# Designing a nanobody against an RNA helicase

The target was an RNA helicase from Pseudomonadota, or possibly one domain of it.

Target sequence: MNELDTVVDWMLIRLNQDTCLYQDDVIDYLIKANLEHLTAENAEGNQVLRDKVLAVFKQKTLDDVVWVQRGLYWRFRVLEDEPSRMARW

Starting nanobody, numbered sequentially along the chain: QLQLVESGGGLVQAGGSLRLSCTASGSANRMGWFRQGPGKEREFVAVIRVSSGTIYYVDSVKGRFTISRDNAKNTLYLQMNSLKSEDTAVYYCAAIGPGPTGRWDYWGKGTRVTVSS

This is the structural model for those sequences.
């Protein structure tokens, strides 16, 4: 299993374990696993996941998961969510 | 209230098989299996999204365990093959209900699986 699949499988395990997954927790995992090259700096200077990690995560979660912008985390979609992978709350 | 009742645990030799069952008293959005080994935290094993049938497994059980659901009996299964000593744990059935919380709010009492070498 390649490192992208390994990281995304870890993300899915944590998401299923806790029903929420904070980007900062994924970054901490990557740093501790010597996979910091899978992170990048965004335009504001904050450390984030690289697009290639996010693309694999999107492929495996499809419409089942939403990104909550205010909390910087992913969670499972609930009935009240808009038909988008983005949620404010 | 959603109630979950597990069965099927027992003692089995390494390389053997067991099938766990979990009967649910009501509707759930997701149903899954967790396990807690001696001295360890409870960990995710497998899940099925009821509406789509989408399934996910923790890596350590992929290819050995199969989660499935019988809609008519409202029963969740975990077929465990090629069992290893590290699979020894109390296995819990869990569910995310149809309400707005989106969390694992419902848990069974657990069924013990012991894999001897």
């Amino acid at each position: 299993m390649n490192e992208l699949d390994t990281v995304v499988d870890w993300m899915l395990i944590r998401l299923n374990q806790d029903t929420c997954l904070y980007q900062d927790d994924v970054i901490d995992y990557l740093i501790k696993a010597n996979l910091e090259h899978l992170t990048a700096e965004n335009a504001e200077g904050n450390q984030v996941l690289r697009d290639k990690v996010l693309a694999v995560f999107k492929q495996k979660t499809l419409d089942d998961v939403v990104w909550v912008q205010r909390g910087l985390y992913w969670r499972f979609r609930v009935l009240e969510d808009e038909p988008s992978r983005m949620a404010r709350w | 209230q959603l109630q979950l009742v597990e069965s099927g645990g027992g003692l089995v030799q390494a390389g053997g098989s067991l099938r766990l069952s979990c009967t649910a008293s009501g509707s759930a959005n997701r149903m899954g299996w967790f396990r807690q080994g001696p001295g360890k935290e409870r960990e995710f094993v497998a899940v099925i999204r009821v509406s789509s049938g989408t399934i996910y497994y923790v890596d350590s059980v992929k290819g050995r365990f199969t989660i499935s659901r019988d809609n008519a009996k409202n029963t969740l299964y975990l077929q465990m093959n090629s069992l290893k000593s590290e699979d020894t744990a109390v296995y819990y059935c869990a569910a995310i209900g149809p309400g707005p919380t989106g969390r694992w709010d419902y848990w069974g009492k657990g069924t013990r699986v012991t894999v001897s070498s």

All structures and binding outcomes here were computed rather than measured.

## R30S/V47L/R103K

Before R30S/V47L/R103K, binder Arg30 formed a salt bridge with target Asp64 and lay against Phe76, while binder Val47 and Arg103 grazed target Asn16 and Thr19, respectively. The mutant showed a large loss in predicted affinity. It could not be placed reliably on the target. Shortening residue 30 may have removed an anchor, though no edit was isolated.

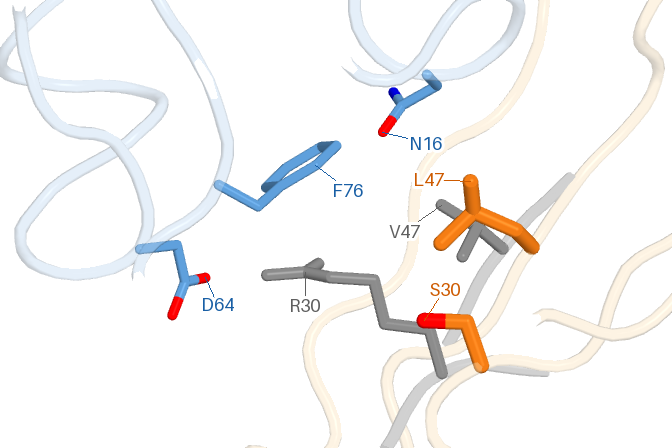
R30S/V47L near target Asn16, Asp64 and Phe76, with old side chains gray, new ones orange and target residues blue. The close-ups each come from a single predicted structure, whose polar contacts are dashed; only those that persist from model to model count as bonds in the text.

## N29S/R30W/P98D/G102P

N29S/R30W/P98D/G102P replaced the same binder arginine, two residues without steady contacts, and Gly102, which brushed target Thr19 and Val78. Predicted binding improved, making this the best design so far.

Binder Trp30 lacked the salt bridge but rested against target Asp64 and Phe76. Binder Pro102 met target Arg75, Phe76 and Val78 and made a backbone hydrogen bond to Thr19. A broad aromatic ring and a stiffer loop may both have helped.

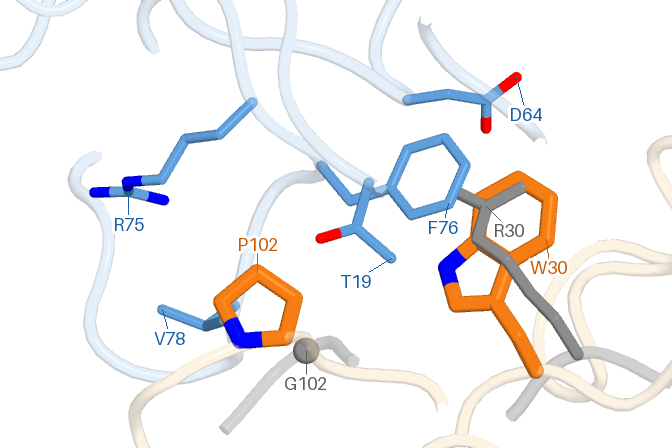
G102P/R30W beside target Thr19, Asp64, Arg75, Phe76 and Val78.

## R103G

R103G removed the side chain of binder Arg103, a residue that only skimmed target Thr19. Modelled binding came out weaker than for the best design so far. Glycine kept the same faint touch, so the contacts did not explain the loss.

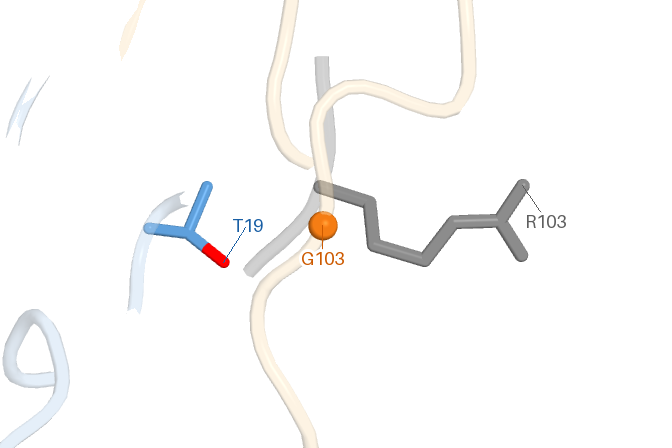
R103G next to target Thr19.

## A28P/W30N/V50I/P102G

A28P/W30N/V50I/P102G changed binder Trp30 and Pro102, both touching target Phe76, and two residues lacking steady contacts. Per the model, binding moved sharply downward. No dependable complex emerged, perhaps because both rings against target Phe76 were lost together.

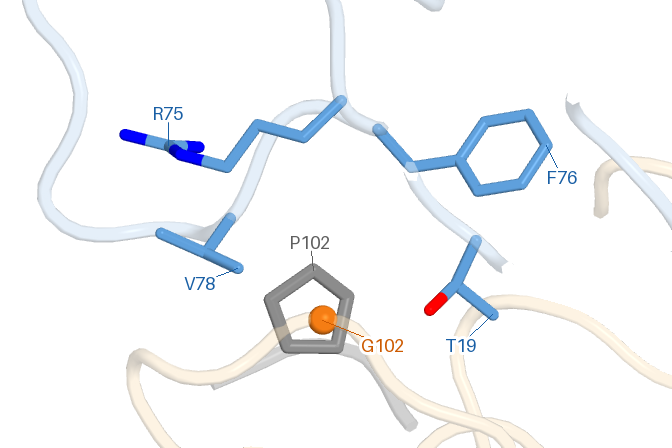
P102G with target Thr19, Arg75, Phe76 and Val78.

## S29Y/W30Y/R49S/R103G

S29Y/W30Y/R49S/R103G altered binder Trp30 and Arg103 again, along with the unengaged Ser29 and with Arg49, which formed salt bridges to target Asp63 and Asp64. The edits greatly lowered predicted affinity. The binding geometry was uncertain, but disturbing two partners of target Asp64 was a plausible cause.

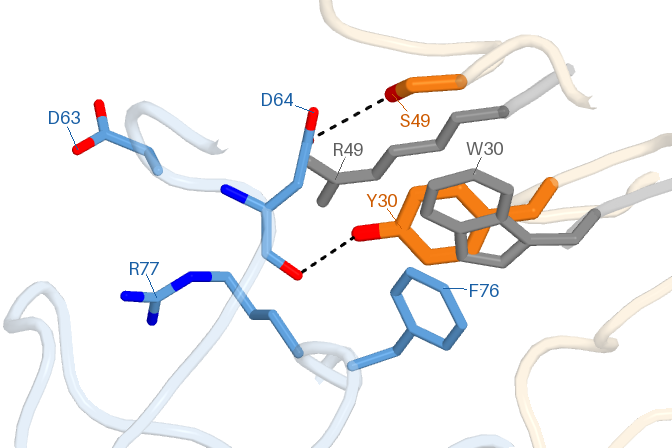
W30Y/R49S near target Asp63, Asp64, Phe76 and Arg77.

## W30I/R49K/P102Q/W104H

W30I/R49K/P102Q/W104H replaced binder Trp30, Arg49 and Pro102, plus Trp104, which leaned on target Thr19 and hydrogen-bonded to the Asn16 backbone. Per the model, recognition was severely impaired. No convincing arrangement was found, and the cost could not be divided among these interface positions.

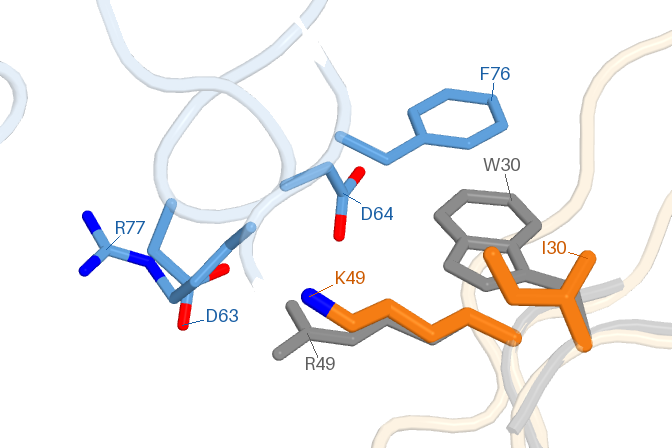
R49K/W30I overlaid on the earlier design's pose, with target Asp63, Asp64, Phe76 and Arg77.

## Y56H

Y56H changed binder Tyr56, which contacted target Asn16 and Asp64 and hydrogen-bonded to Asp64 and the Lys60 backbone. The mutant showed a loss in computed affinity. Histidine retained only the contact with target Asn16, although binder Thr54 gained a hydrogen bond to target Asp64. The smaller ring probably could not reach the partners of the tyrosine hydroxyl.

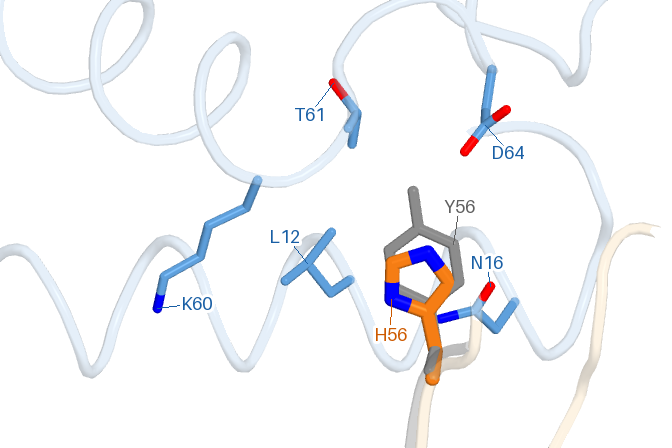
Y56H among target Leu12, Asn16, Lys60, Thr61 and Asp64.

## S52T/T101S/P102G/R103L

Of the binder residues changed by S52T/T101S/P102G/R103L, only Pro102 was firmly engaged, at target Thr19, Arg75, Phe76 and Val78. Predicted binding deteriorated. Binder Gly102 made only glancing contacts, and new hydrogen bonds from binder Ser29 and Trp30 to the target backbone apparently did not compensate.

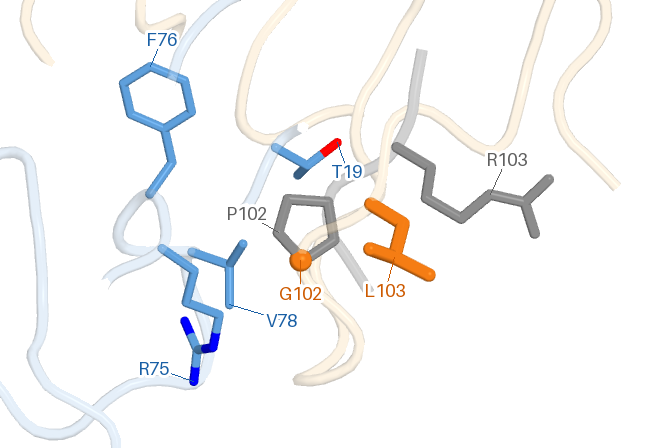
P102G/R103L beside target Thr19, Arg75, Phe76 and Val78.

## R49N

R49N neutralized the binder arginine paired with target Asp63 and Asp64. Modelled binding came out weaker than for the best design so far. Asparagine scarcely reached target Asp64, and binder Tyr56 also lost its packing there. In this setting, little seemed to replace the salt bridges.

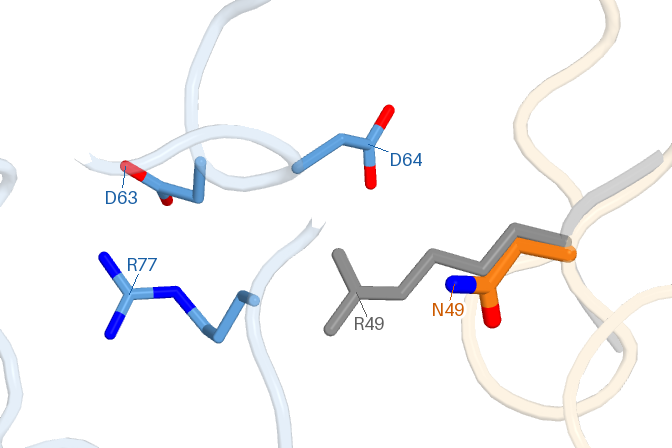
R49N with target Asp63, Asp64 and Arg77.

## W30M/P100L/P102Q

W30M/P100L/P102Q exchanged binder Trp30 and Pro102, the rings against target Phe76, and binder Pro100, which grazed target Val78 and Glu80. Predicted binding moved downward. Binder Met30 kept only target Phe76, while binder Gln102 kept target Thr19 and Val78. Reduced packing may have contributed, as may the loss of binder Arg49's bonds to target Asp63.

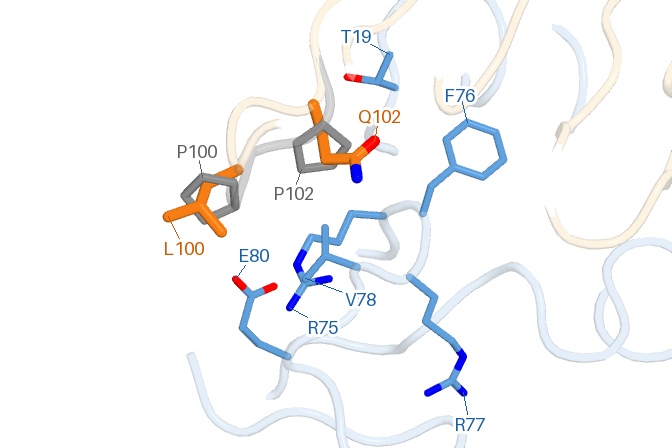
P102Q/P100L near target Thr19, Arg75, Phe76, Val78 and Glu80.

## W30Y/R49S/R103G

W30Y/R49S/R103G again altered two partners of target Asp64 and the arginine near target Thr19, this time sparing binder Ser29. The edits lowered computed affinity steeply. The complex was again unresolved, showing that such a loss did not require S29Y.

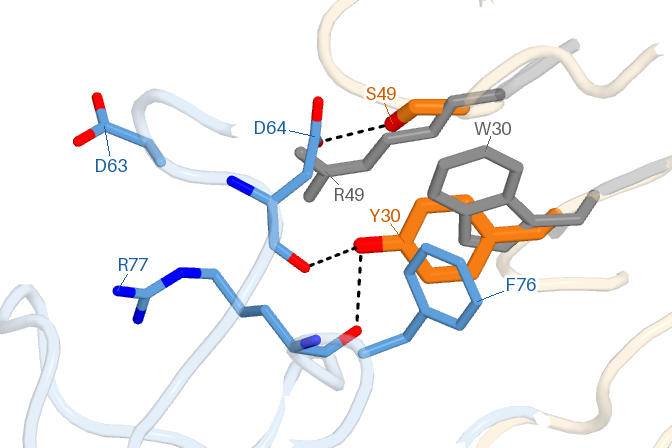
W30Y/R49S beside target Asp63, Asp64, Phe76 and Arg77.

## V47I/R49Y/W104I

V47I/R49Y/W104I changed the binder's salt-bridging Arg49 along with Val47 and Trp104, both near target Asn16. The model predicted much poorer recognition. No contacts could be trusted, but tyrosine lacks arginine's charge and isoleucine lacks tryptophan's side-chain hydrogen-bond donor, so two anchors may have weakened together.

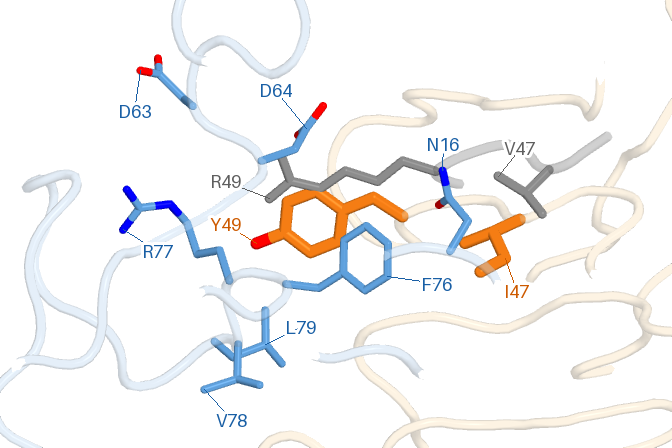
R49Y/V47I with target residues including Asn16, Asp63, Asp64 and Phe76.

## W30R/R49K/Y56L

All three binder residues replaced in W30R/R49K/Y56L had touched target Asp64. The mutant showed essentially no change in predicted affinity and was not carried forward.

Binder Arg30 and Lys49 each formed a salt bridge with target Asp64, while binder Leu56 settled against target Leu12, Ile13 and Asn16. Charge pairing and nonpolar packing may have offset the loss of tyrosine's hydrogen bonds and some contacts with target Gln17.

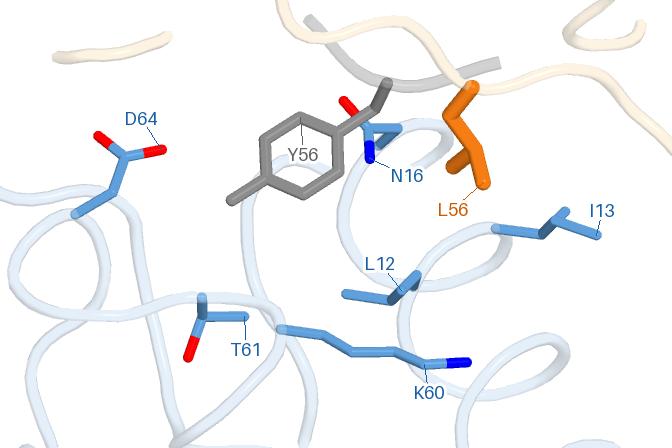
Y56L among target Leu12, Ile13, Asn16, Lys60, Thr61 and Asp64.

## R49D

R49D reversed the binder charge facing target Asp63 and Asp64. Predicted binding deteriorated greatly. No reliable placement was obtained. Repulsion between carboxylates would explain why aspartate fared worse than neutral asparagine.

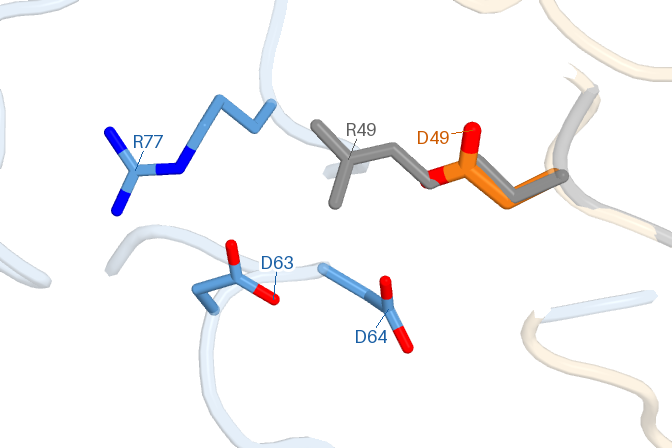
R49D overlaid on the earlier design's pose, with target Asp63, Asp64 and Arg77.

## R49N/I96K/G99S

R49N/I96K/G99S replaced the same arginine together with binder Ile96, which lay against target Phe76, and binder Gly99, which brushed target Val78. Modelled binding came out stronger, and this mutant became the best design so far.

Binder Asn49 now hydrogen-bonded to target Asp64, and binder Lys96 lay along target Thr19 and Val78. In the binder, Ser99 stayed peripheral and Pro102 lost some contacts, but Ser29 and Trp30 gained hydrogen bonds to the target backbone at Leu79 and Arg77. Since R49N alone had been unfavorable, one or both companion edits probably made the difference.

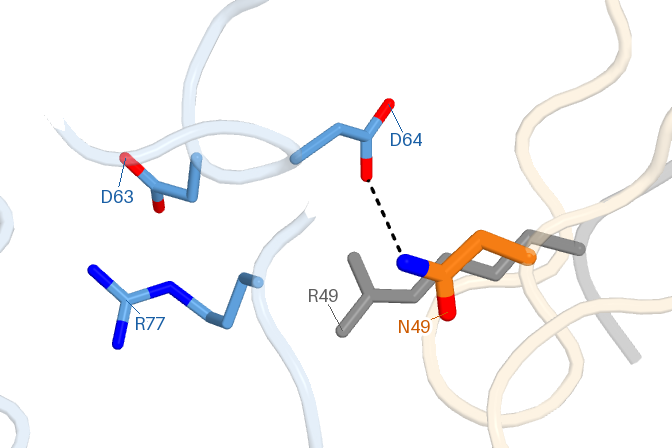
R49N beside target Asp63, Asp64 and Arg77.

## S29Y/W30V/Y56H/S99E

S29Y/W30V/Y56H/S99E changed three binder residues hydrogen-bonded to the target backbone, plus binder Ser99 near target Glu80. Computed binding moved far downward. The complex was poorly defined. Lost hydrogen bonds or an added negative charge near target Glu80 could have been responsible.

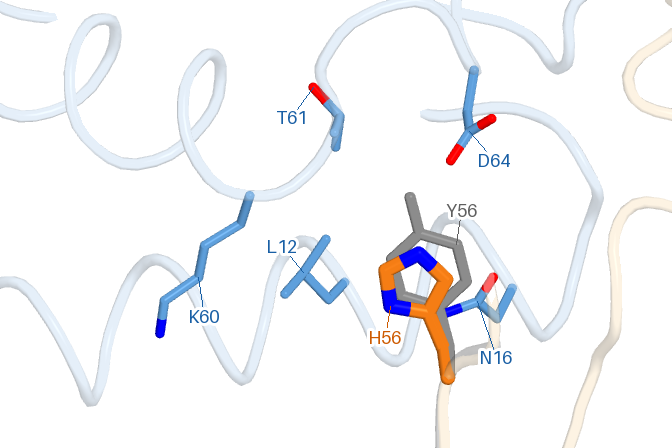
Y56H overlaid on the earlier design's pose, with target Leu12, Asn16, Lys60, Thr61 and Asp64.

## R103G after R49N/I96K/G99S

R103G was tried again, with binder Arg103 now making a backbone hydrogen bond to target Thr19. The edit raised predicted affinity and was carried forward.

Glycine kept that bond and added one between its backbone and that of target Asp18. Binder Pro102 reached target Tyr73, while binder Lys96 left target Thr19. Glycine's flexibility probably let the main chains approach, an advantage that seemed to depend on the preceding edits.

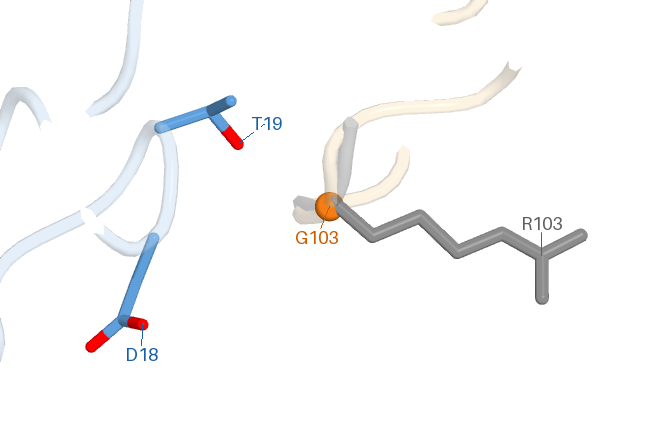
R103G next to target Asp18 and Thr19.

## V47Y/S51G/G103F

V47Y/S51G/G103F replaced that glycine, binder Val47 against target Asn16, and binder Ser51 at the edge of target Leu79. Per the model, recognition was strongly impaired. No credible arrangement emerged, possibly because the added aromatic rings crowded a close-fitting surface.

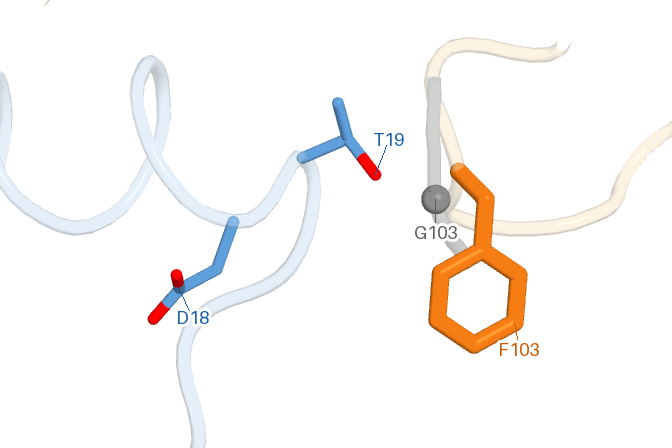
G103F next to target Asp18 and Thr19.

## The resulting design

The overall best design carried N29S/R30W/R49N/I96K/P98D/G99S/G102P/R103G. It was predicted to bind far better than the start, with a confidently modelled interface.

Final sequence: QLQLVESGGGLVQAGGSLRLSCTASGSASWMGWFRQGPGKEREFVAVINVSSGTIYYVDSVKGRFTISRDNAKNTLYLQMNSLKSEDTAVYYCAAKGDSPTPGWDYWGKGTRVTVSS

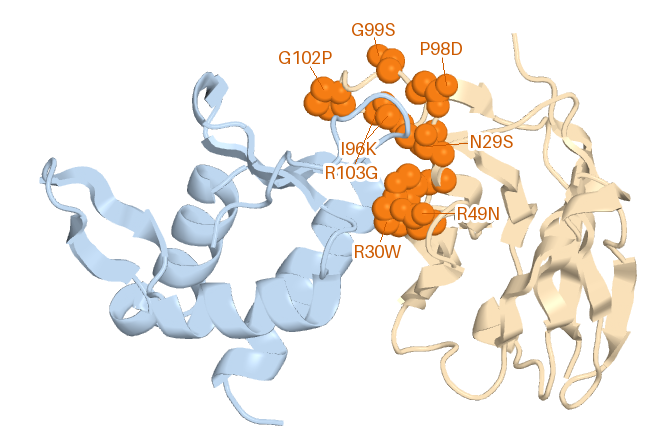
The whole final complex, with the target pale blue, the binder pale orange and side chains differing from the start as orange spheres.

## What this target wants from a binder

Around target Asp64, the predictions favored hydrogen-bond donors or positive charge. Binder position 49 suited arginine, or asparagine when accompanied by I96K/G99S. At binder position 56, tyrosine was preferred to histidine, and leucine was tolerated alongside W30R/R49K. Binder position 30 did best with tryptophan or arginine spanning target Asp64 and Phe76, although it was never edited alone.

From target Asn16 to Thr19, the favored interface used the binder's aromatic Phe34, Phe44 and Trp104, together with backbone hydrogen bonds. Proline at binder position 102 featured in every improved design, whereas glycine at 103 helped only after R49N/I96K/G99S.

The predictions argued most directly against aspartate at binder position 49. With less certainty, because the edits came in groups, they also disfavored smaller uncharged side chains at binder position 30, replacement of Pro102 or Trp104, and bulky rings at positions 47 and 103.